Client: The target is peptidyl-tRNA hydrolase from flowering plants (Mesangiospermae), and the binder is a nanobody.

Target sequence: KQTTGRKLRTMLSLLPLRLSSPVASTLPGAAYLLPGLTRIPILRTPPRASMSAAASTPDAAPSPAAAAPAAVGEEARKEAEDVVVQYVVLRRDLADAWPLGSVVAQGCHAAVAAVWAHRDHPDTAAYCAPGNLDSMHKVTLEVKGETQLKNLAEKLEAAGVRYKLWIEQPENIPTCIATAPCPKSQVASFFRKLKLCK

Starting nanobody: QVQLQESGGGLVQAGGSLRLSCAASGTGKNIILAGWYRQAPGKEREFVAAINVGGSIYYADSVKGRFTISRDNAKNTVYLQMNSLKPEDTAVYYCAVYLIDSSTGPLRLYWGQGTQVTVSS

The predicted pose of the binder on its target:
Amino acid sequence: KQTTGRKLRTMLSLLPLRLSSPVASTLPGAAYLLPGLTRIPILRTPPRASMSAAASTPDAAPSPAAAAPAAVGEEARKEAEDVVVQYVVLRRDLADAWPLGSVVAQGCHAAVAAVWAHRDHPDTAAYCAPGNLDSMHKVTLEVKGETQLKNLAEKLEAAGVRYKLWIEQPENIPTCIATAPCPKSQVASFFRKLKLCK
Amino acid sequence: QVQLQESGGGLVQAGGSLRLSCAASGTGKNIILAGWYRQAPGKEREFVAAINVGGSIYYADSVKGRFTISRDNAKNTVYLQMNSLKPEDTAVYYCAVYLIDSSTGPLRLYWGQGTQVTVSS
Repeated sequence: KQTTGRKLRTMLSLLPLRLSSPVASTLPGAAYLLPGLTRIPILRTPPRASMSAAASTPDAAPSPAAAAPAAVGEEARKEAEDVVVQYVVLRRDLADAWPLGSVVAQGCHAAVAAVWAHRDHPDTAAYCAPGNLDSMHKVTLEVKGETQLKNLAEKLEAAGVRYKLWIEQPENIPTCIATAPCPKSQVASFFRKLKLCK
Repeated sequence: QVQLQESGGGLVQAGGSLRLSCAASGTGKNIILAGWYRQAPGKEREFVAAINVGGSIYYADSVKGRFTISRDNAKNTVYLQMNSLKPEDTAVYYCAVYLIDSSTGPLRLYWGQGTQVTVSS
């Protein structure tokens, strides 16, 4: 409606109606439909101490609970625990050149689309549940420009991470990436070197 | 600390049944969603079933009609009844619980240590 960021200032939902369902057909987001990319590599295995052969025997695997002492217990507990957030990656060049409201709209577009497109995934269901609506933690990061954003999208796509690359119309340019809600540890490697968007 | 203890895994013939249990214990927290994932050798961990605090139930397509998730609030335990088991169901099954410490979060995902289910042909 008033979702094209360039028009937020007007309060009127004129022209900028975006025919955005083409996400599947235009860019790395379109590659989202490629085979094999819906699998989520659960990088978090059971506590590492129970690493096992291919047919692993988790029932017999050393229990992390046995690591109650000191640091070992802490490390096992941290591996068994994860925070569920949504990552939002904006472009610094747009943040510097566009009105603030237009930049905010890009994050909103990507974040909402990522949630809705993956609403049947348990991470998303928990993130959007009534009990979490006053939290919904996000990590908002930035990349320098379009090339870096596209490179990130390609990495996420290849790894099977659930995400949305927002393509702003009519300019047909990528403006923002948002992951679907996800445990931080599953995707941290893609984001740890990125700067917070300030 | 939050602890999740799975039980009920084992070896079963194709067509058989197993019932998994996950008992949750720990300090004050609000369970938003609880359920089960599984990971077969050489494959990525995948969602199986979940139940939220309001009673809504979610199943992966591959298990619908064969698996039933339920919970016993008095025992703070979530169950997965697995019927008509197939060799493809062979995996380590993990209990997963989404919790929020307060209304402002954070939302945390906790895992059990896993229990092996092996379905022989």

What is the site like?

Consultant: The nanobody's CDR3 pairs backbone to backbone with a target strand, Asp82 to Val84. Nearby, binder side chains rest on a target helix spanning Pro122 to Tyr127 and the loop after it. Numbering is sequential along each chain, with no antibody scheme. All structures, and all verdicts on whether a replacement helps, harms or preserves binding, are computed rather than measured.

Client: How does the binder fare with Ile32Val + Ala34Glu + Gly54Glu + Pro106Leu?

Consultant: It ranks higher, and all four replacements carry forward. In CDR3, Pro106 only grazes the target, whereas Leu106 settles against target Val83 and His137. In CDR1, Val32 keeps target Ala126 and trades Gly131 for Ala129. Glu54 in CDR2 brushes target Pro130, and position 34 still makes no lasting contact. The pose shifts, bringing binder Tyr58 onto target Ala125. Leucine's reach plausibly helps, but no replacement is isolated.

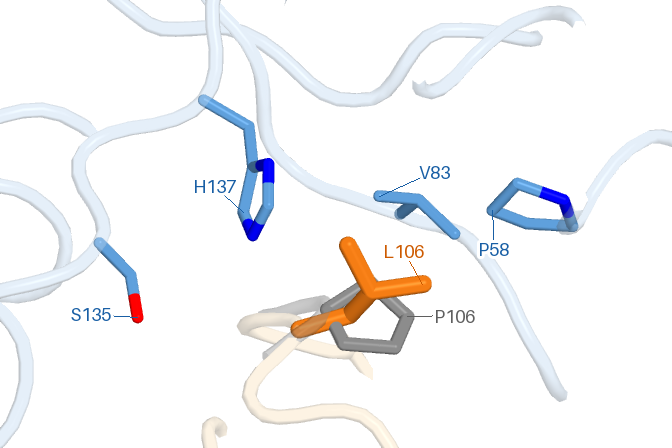
Pro106Leu near target Val83, Ser135 and His137, with the old side chain gray, the new one orange and target residues blue. The close-ups each come from a single predicted structure, whose polar contacts are dashed; a bond that most other predictions lack is treated as absent in the text.

Client: What about Leu33Tyr + Tyr58His + Gly105Pro + Leu109Ile?

Consultant: That ranks far below the best design so far and is dropped. Position 33 in CDR1 keeps target Ala126 but moves from Pro122 to Ala125, which position 58 in CDR2 now leaves. In CDR3, the backbone at 105 adds a hydrogen bond to target His137, and Ile109 adds contact with target Val84. Disturbed packing along the helix may outweigh those gains.

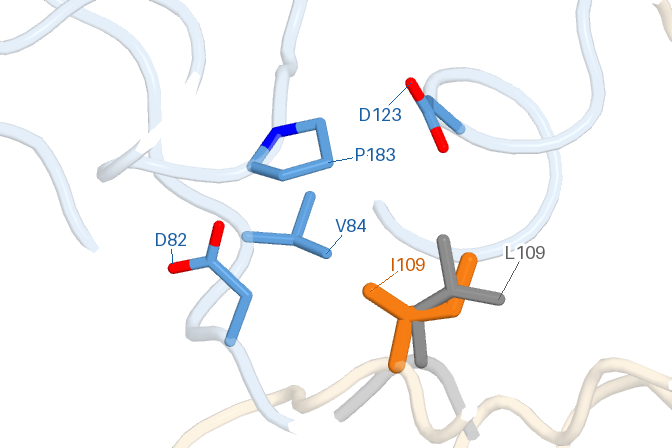
Leu109Ile beside target Asp82, Val84 and Pro183.

Client: And Leu107Ile alone?

Consultant: It is predicted to weaken binding, so leucine stays. Leu107 in CDR3 lies against target Val84, Ala126, Tyr127 and Asn132. Isoleucine preserves the backbone hydrogen bond to Val84 but loses Ala126 and Tyr127. Branching closer to the backbone probably keeps it from bridging strand and helix.

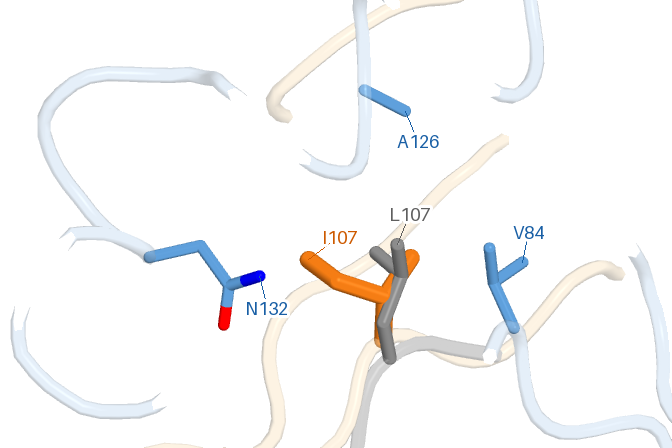
Leu107Ile near target Val84, Ala126 and Asn132, with the old binder laid onto the new pose.

Client: What comes of Glu54Gln + Tyr98Arg + Leu106Met + Arg108Thr?

Consultant: This round ranks far lower and is discarded. The variant cannot be placed reliably, so its contacts are unknown. Beforehand, Tyr98 in CDR3 covers target Val84, Pro122, Asp123 and Ala126 and hydrogen-bonds to Asp123, while binder Leu106 and Arg108 meet target Val83. Putting a charge in place of that ring could be costly, though the other replacements may contribute.

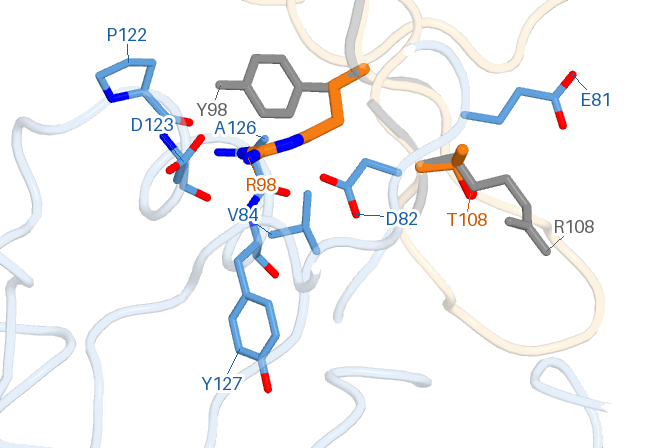
Tyr98Arg + Arg108Thr laid onto the earlier pose, near target Glu81, Val84 and Asp123.

Client: How about Tyr58Asp + Tyr98Lys + Leu107Tyr + Leu109Ile?

Consultant: The set is predicted to weaken binding greatly and is not kept. No dependable pose emerges. Binder Tyr98 and Leu107 ordinarily share target Val84 and Ala126, and I suspect that a charged lysine and a bulkier tyrosine suit this nonpolar patch poorly.

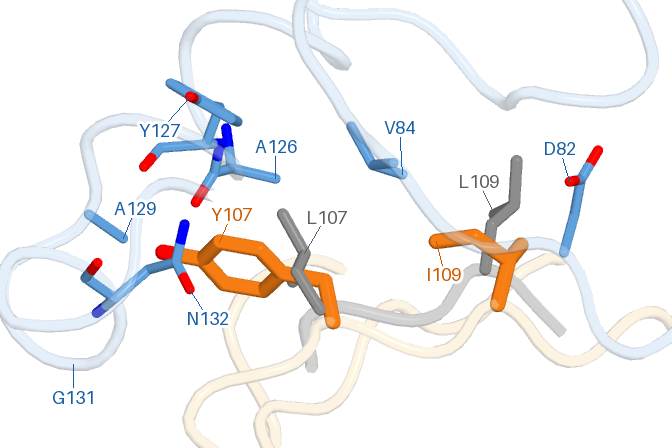
Leu107Tyr + Leu109Ile laid onto the earlier pose, near target Asp82, Val84 and Tyr127.

Client: Where does Leu33Asn + Tyr58Lys + Leu107Lys + Arg108Trp land?

Consultant: It ranks far lower, leaving the best design so far unchanged. Its placement is too uncertain to describe. Both replaced leucines lean on target Ala126, so making them polar or charged presumably strips hydrophobic cover from the helix.

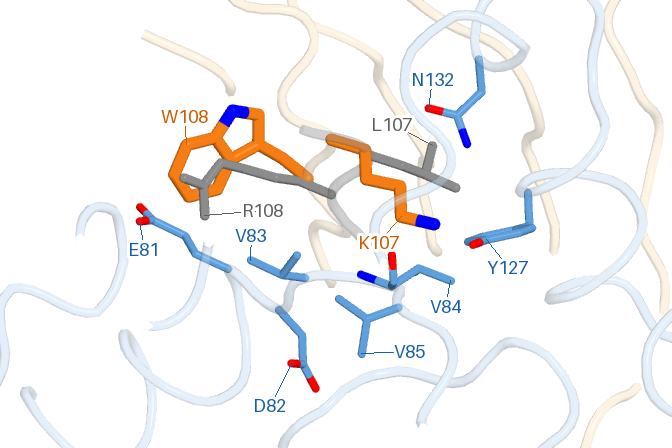
Leu107Lys + Arg108Trp laid onto the earlier pose, near target Glu81, Val83, Val84 and Tyr127.

Client: And Tyr58Arg + Leu107Pro + Tyr110Ala?

Consultant: Much weaker binding is predicted, and nothing carries forward. There is no trustworthy pose to inspect. Proline lacks an amide hydrogen and could disrupt the backbone pairing of position 107 with target Val84. Alanine at 110 also removes the ring that lies against target Glu81.

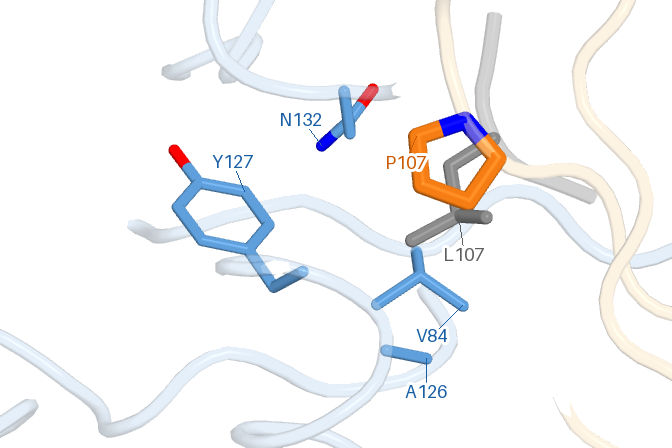
Leu107Pro laid onto the earlier pose, near target Val84, Ala126, Tyr127 and Asn132.

Client: What does Tyr58Leu do by itself?

Consultant: It is predicted to strengthen binding and joins the best design so far. As the pose adjusts, this CDR2 position moves from target Ala125 to Pro122. A smaller aliphatic side chain may fit the start of the helix more comfortably, with proline's ring offering a nonpolar partner.

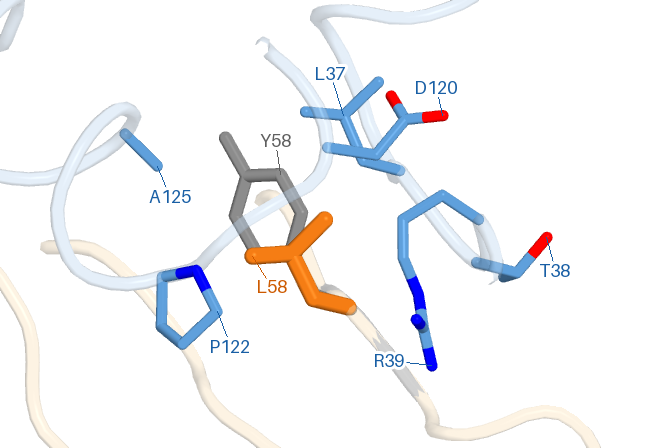
Tyr58Leu near target Asp120, Pro122 and Ala125, with the old binder laid onto the new pose.

Client: How does Leu58Gly + Gly105Tyr + Leu106Ile compare?

Consultant: It ranks far lower and is set aside. Glycine at 58 gives up target Pro122. Tyr105 retains the backbone hydrogen bond to target Ser135, and Ile106 still meets target Val83 and His137. Binder Arg108 even gains a salt bridge to target Glu81. The missing Leu58 side chain is a plausible cause, but it is not isolated.

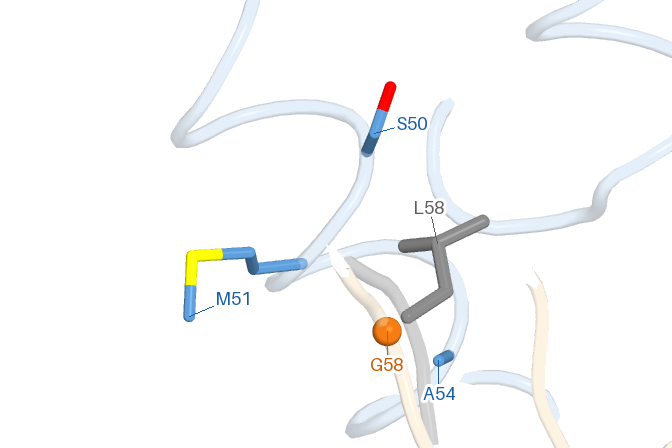
Leu58Gly with target Ser50, Met51 and Ala54, the old binder laid onto the new pose.

Client: What happens with Ser56Gly + Leu58Pro + Ile100Pro?

Consultant: The variant ranks lower, so none of these stays. Pro58 loses target Pro122, and in CDR3, Pro100 leaves target Asn132 and merely skims Gly131. Position 56 has no stable contact either way. The prolines may cost packing while also constraining their loops.

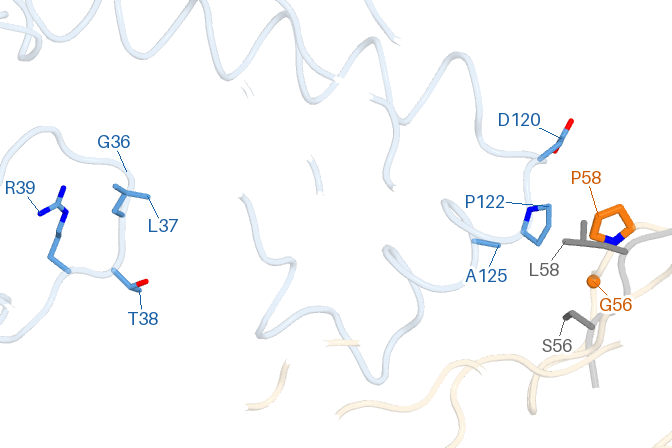
Ser56Gly + Leu58Pro with target Asp120, Pro122 and Ala125.

Client: And Tyr98Arg + Gly105Leu + Leu107Ile + Leu109Val?

Consultant: These are predicted to weaken binding sharply and are dropped. No reliable pose is available. The set removes the tyrosine that hydrogen-bonds to target Asp123 and includes Leu107Ile, already unfavorable alone, so CDR3 probably loses its fit against the helix.

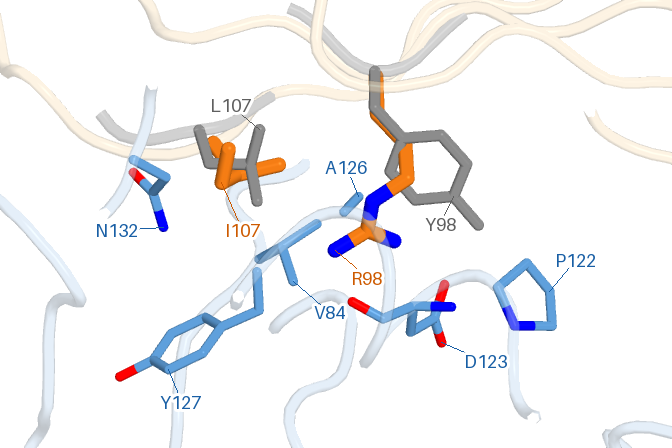
Tyr98Arg + Leu107Ile laid onto the earlier pose, near target Val84, Asp123 and Ala126.

Client: What is the verdict on Ser56Arg + Leu58Met + Leu109Met?

Consultant: It ranks lower, and the best design so far stands. Arg56 grazes target Asp120, Met58 adds target Ala125 to Pro122, and Met109 reaches target Pro183 while staying paired with Asp82. However, binder Leu33 loses target Ala126. That loss, or the cost of ordering flexible side chains, might offset the added contacts.

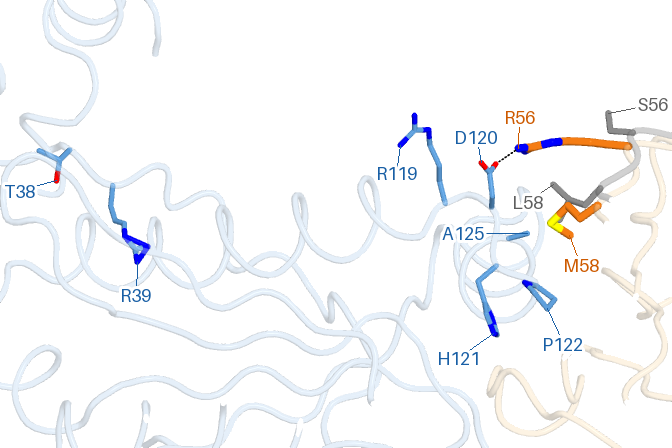
Ser56Arg + Leu58Met near target Asp120, Pro122 and Ala125.

Client: How about Ile57Val?

Consultant: The ranking is essentially unchanged, and isoleucine is retained. Neither side chain at this CDR2 position steadily engages the target, which may be why trimming a methyl group matters little. The pose does shift, bringing binder Ile100 against target Gly131.

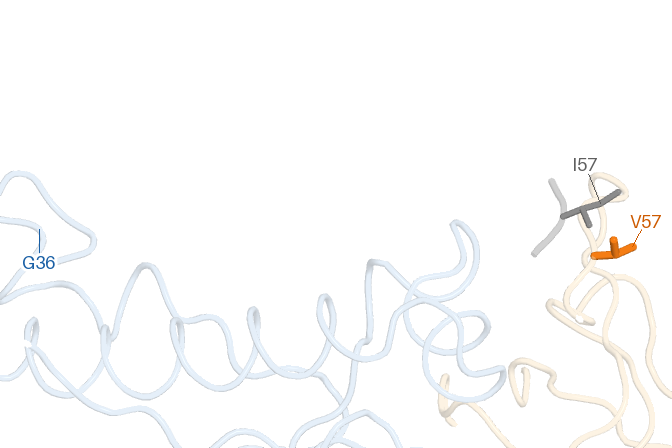
Ile57Val with target Gly36.

Client: What of Gly28Ile + Ile100Val + Thr104Asp?

Consultant: This round ranks higher, and all three carry forward. Val100 touches target Asn132 just as isoleucine does, while positions 28 in CDR1 and 104 in CDR3 have no lasting contact before or after. Binder Val32 picks up target Gly131 as the pose moves, but the contacts do not really explain the gain.

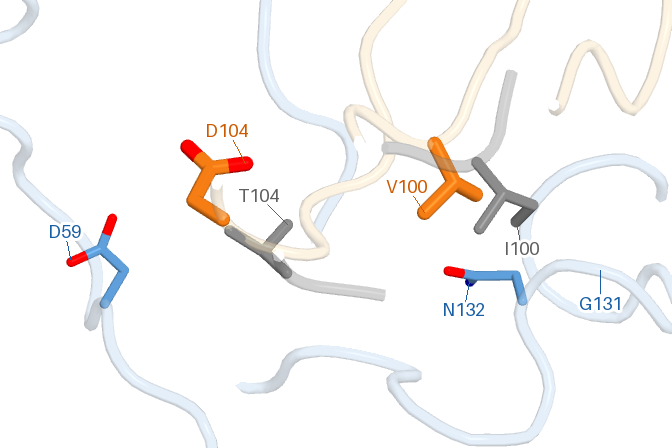
Ile100Val + Thr104Asp with target Asp59, Gly131 and Asn132.

Client: And Leu109Phe?

Consultant: Predicted binding weakens, so Leu109 remains. Both residues pair with target Asp82 through the backbone, and the ring gains no packing. Neighboring binder Tyr110 leaves target Ala80 and hydrogen-bonds to Glu81. The extra bulk may nudge this end of CDR3 into a less favorable position.

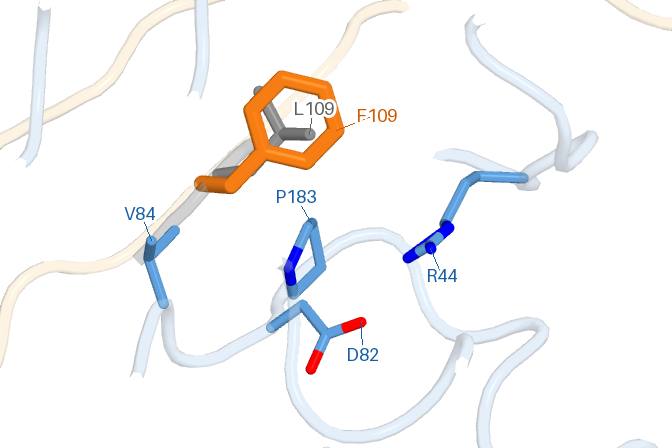
Leu109Phe near target Asp82, Val84 and Pro183, with the old binder laid onto the new pose.

Client: How does Leu33Glu + Tyr98Pro + Leu106Tyr + Leu109Ile fare?

Consultant: It ranks far lower and is discarded. Without a credible pose, I can only reason from the old contacts. Glutamate puts a charge where Leu33 meets target Pro122 and Ala126, and proline removes both Tyr98's ring and its hydrogen bond to target Asp123.

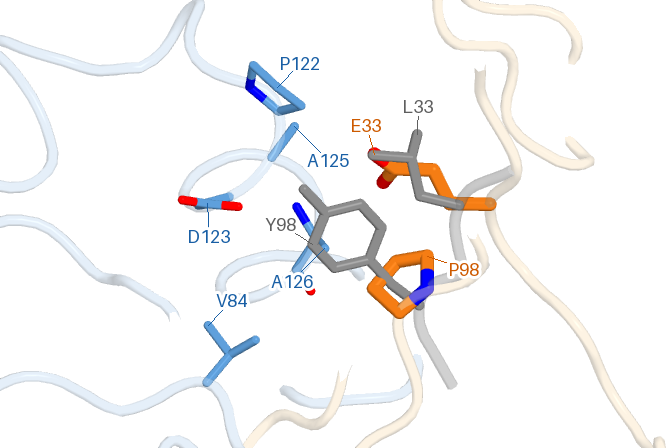
Leu33Glu + Tyr98Pro laid onto the earlier pose, near target Pro122, Asp123 and Ala126.

Client: What about Leu33Phe alone?

Consultant: It is predicted to weaken binding greatly, so leucine is kept. Phenylalanine retains target Pro122 and Ala126 and adds Ala125, so lost contacts do not explain the drop. The pose shifts, suggesting that the larger, rigid ring changes how the nanobody sits on the helix.

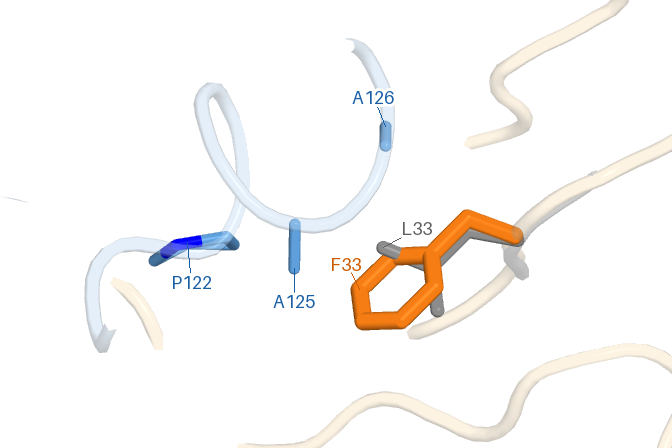
Leu33Phe near target Pro122, Ala125 and Ala126, with the old binder laid onto the new pose.

Client: Which design is best overall?

Consultant: The one carrying Gly28Ile + Ile32Val + Ala34Glu + Gly54Glu + Tyr58Leu + Ile100Val + Thr104Asp + Pro106Leu. It ranks far higher than the start, and its interface is predicted with confidence.

Final nanobody: QVQLQESGGGLVQAGGSLRLSCAASGTIKNIVLEGWYRQAPGKEREFVAAINVEGSILYADSVKGRFTISRDNAKNTVYLQMNSLKPEDTAVYYCAVYLVDSSDGLLRLYWGQGTQVTVSS

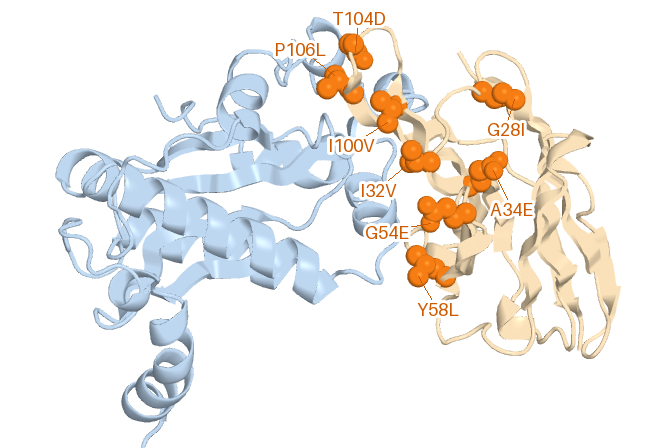
The whole final complex, with the target pale blue, the binder pale orange and side chains that differ from the start as orange spheres.

Client: So what does this target want from a binder?

Consultant: The predictions favor a CDR3 paired with the target strand, the backbones of Leu107 and Leu109 bonding to target Val84 and Asp82. Binder Tyr98 and Leu107 bridge strand and helix, with the tyrosine also hydrogen-bonding to target Asp123. Around them, moderately sized aliphatic side chains are favored: Val32 and Leu33 on the helix, Val100 on target Asn132, and Leu106 on target Val83 and His137. Leu58 sits near the helix's start, against target Asp120 in the final model.

Single replacements give the clearest guidance, favoring leucine over aromatic rings at 33, 58 and 109, and over isoleucine at 107. Charges at 33, 98 or 107 and prolines at 98 or 107 also look worth avoiding, although that evidence comes only from combined replacements. In these predictions, a side chain's shape appears to matter more than how much of the target it touches.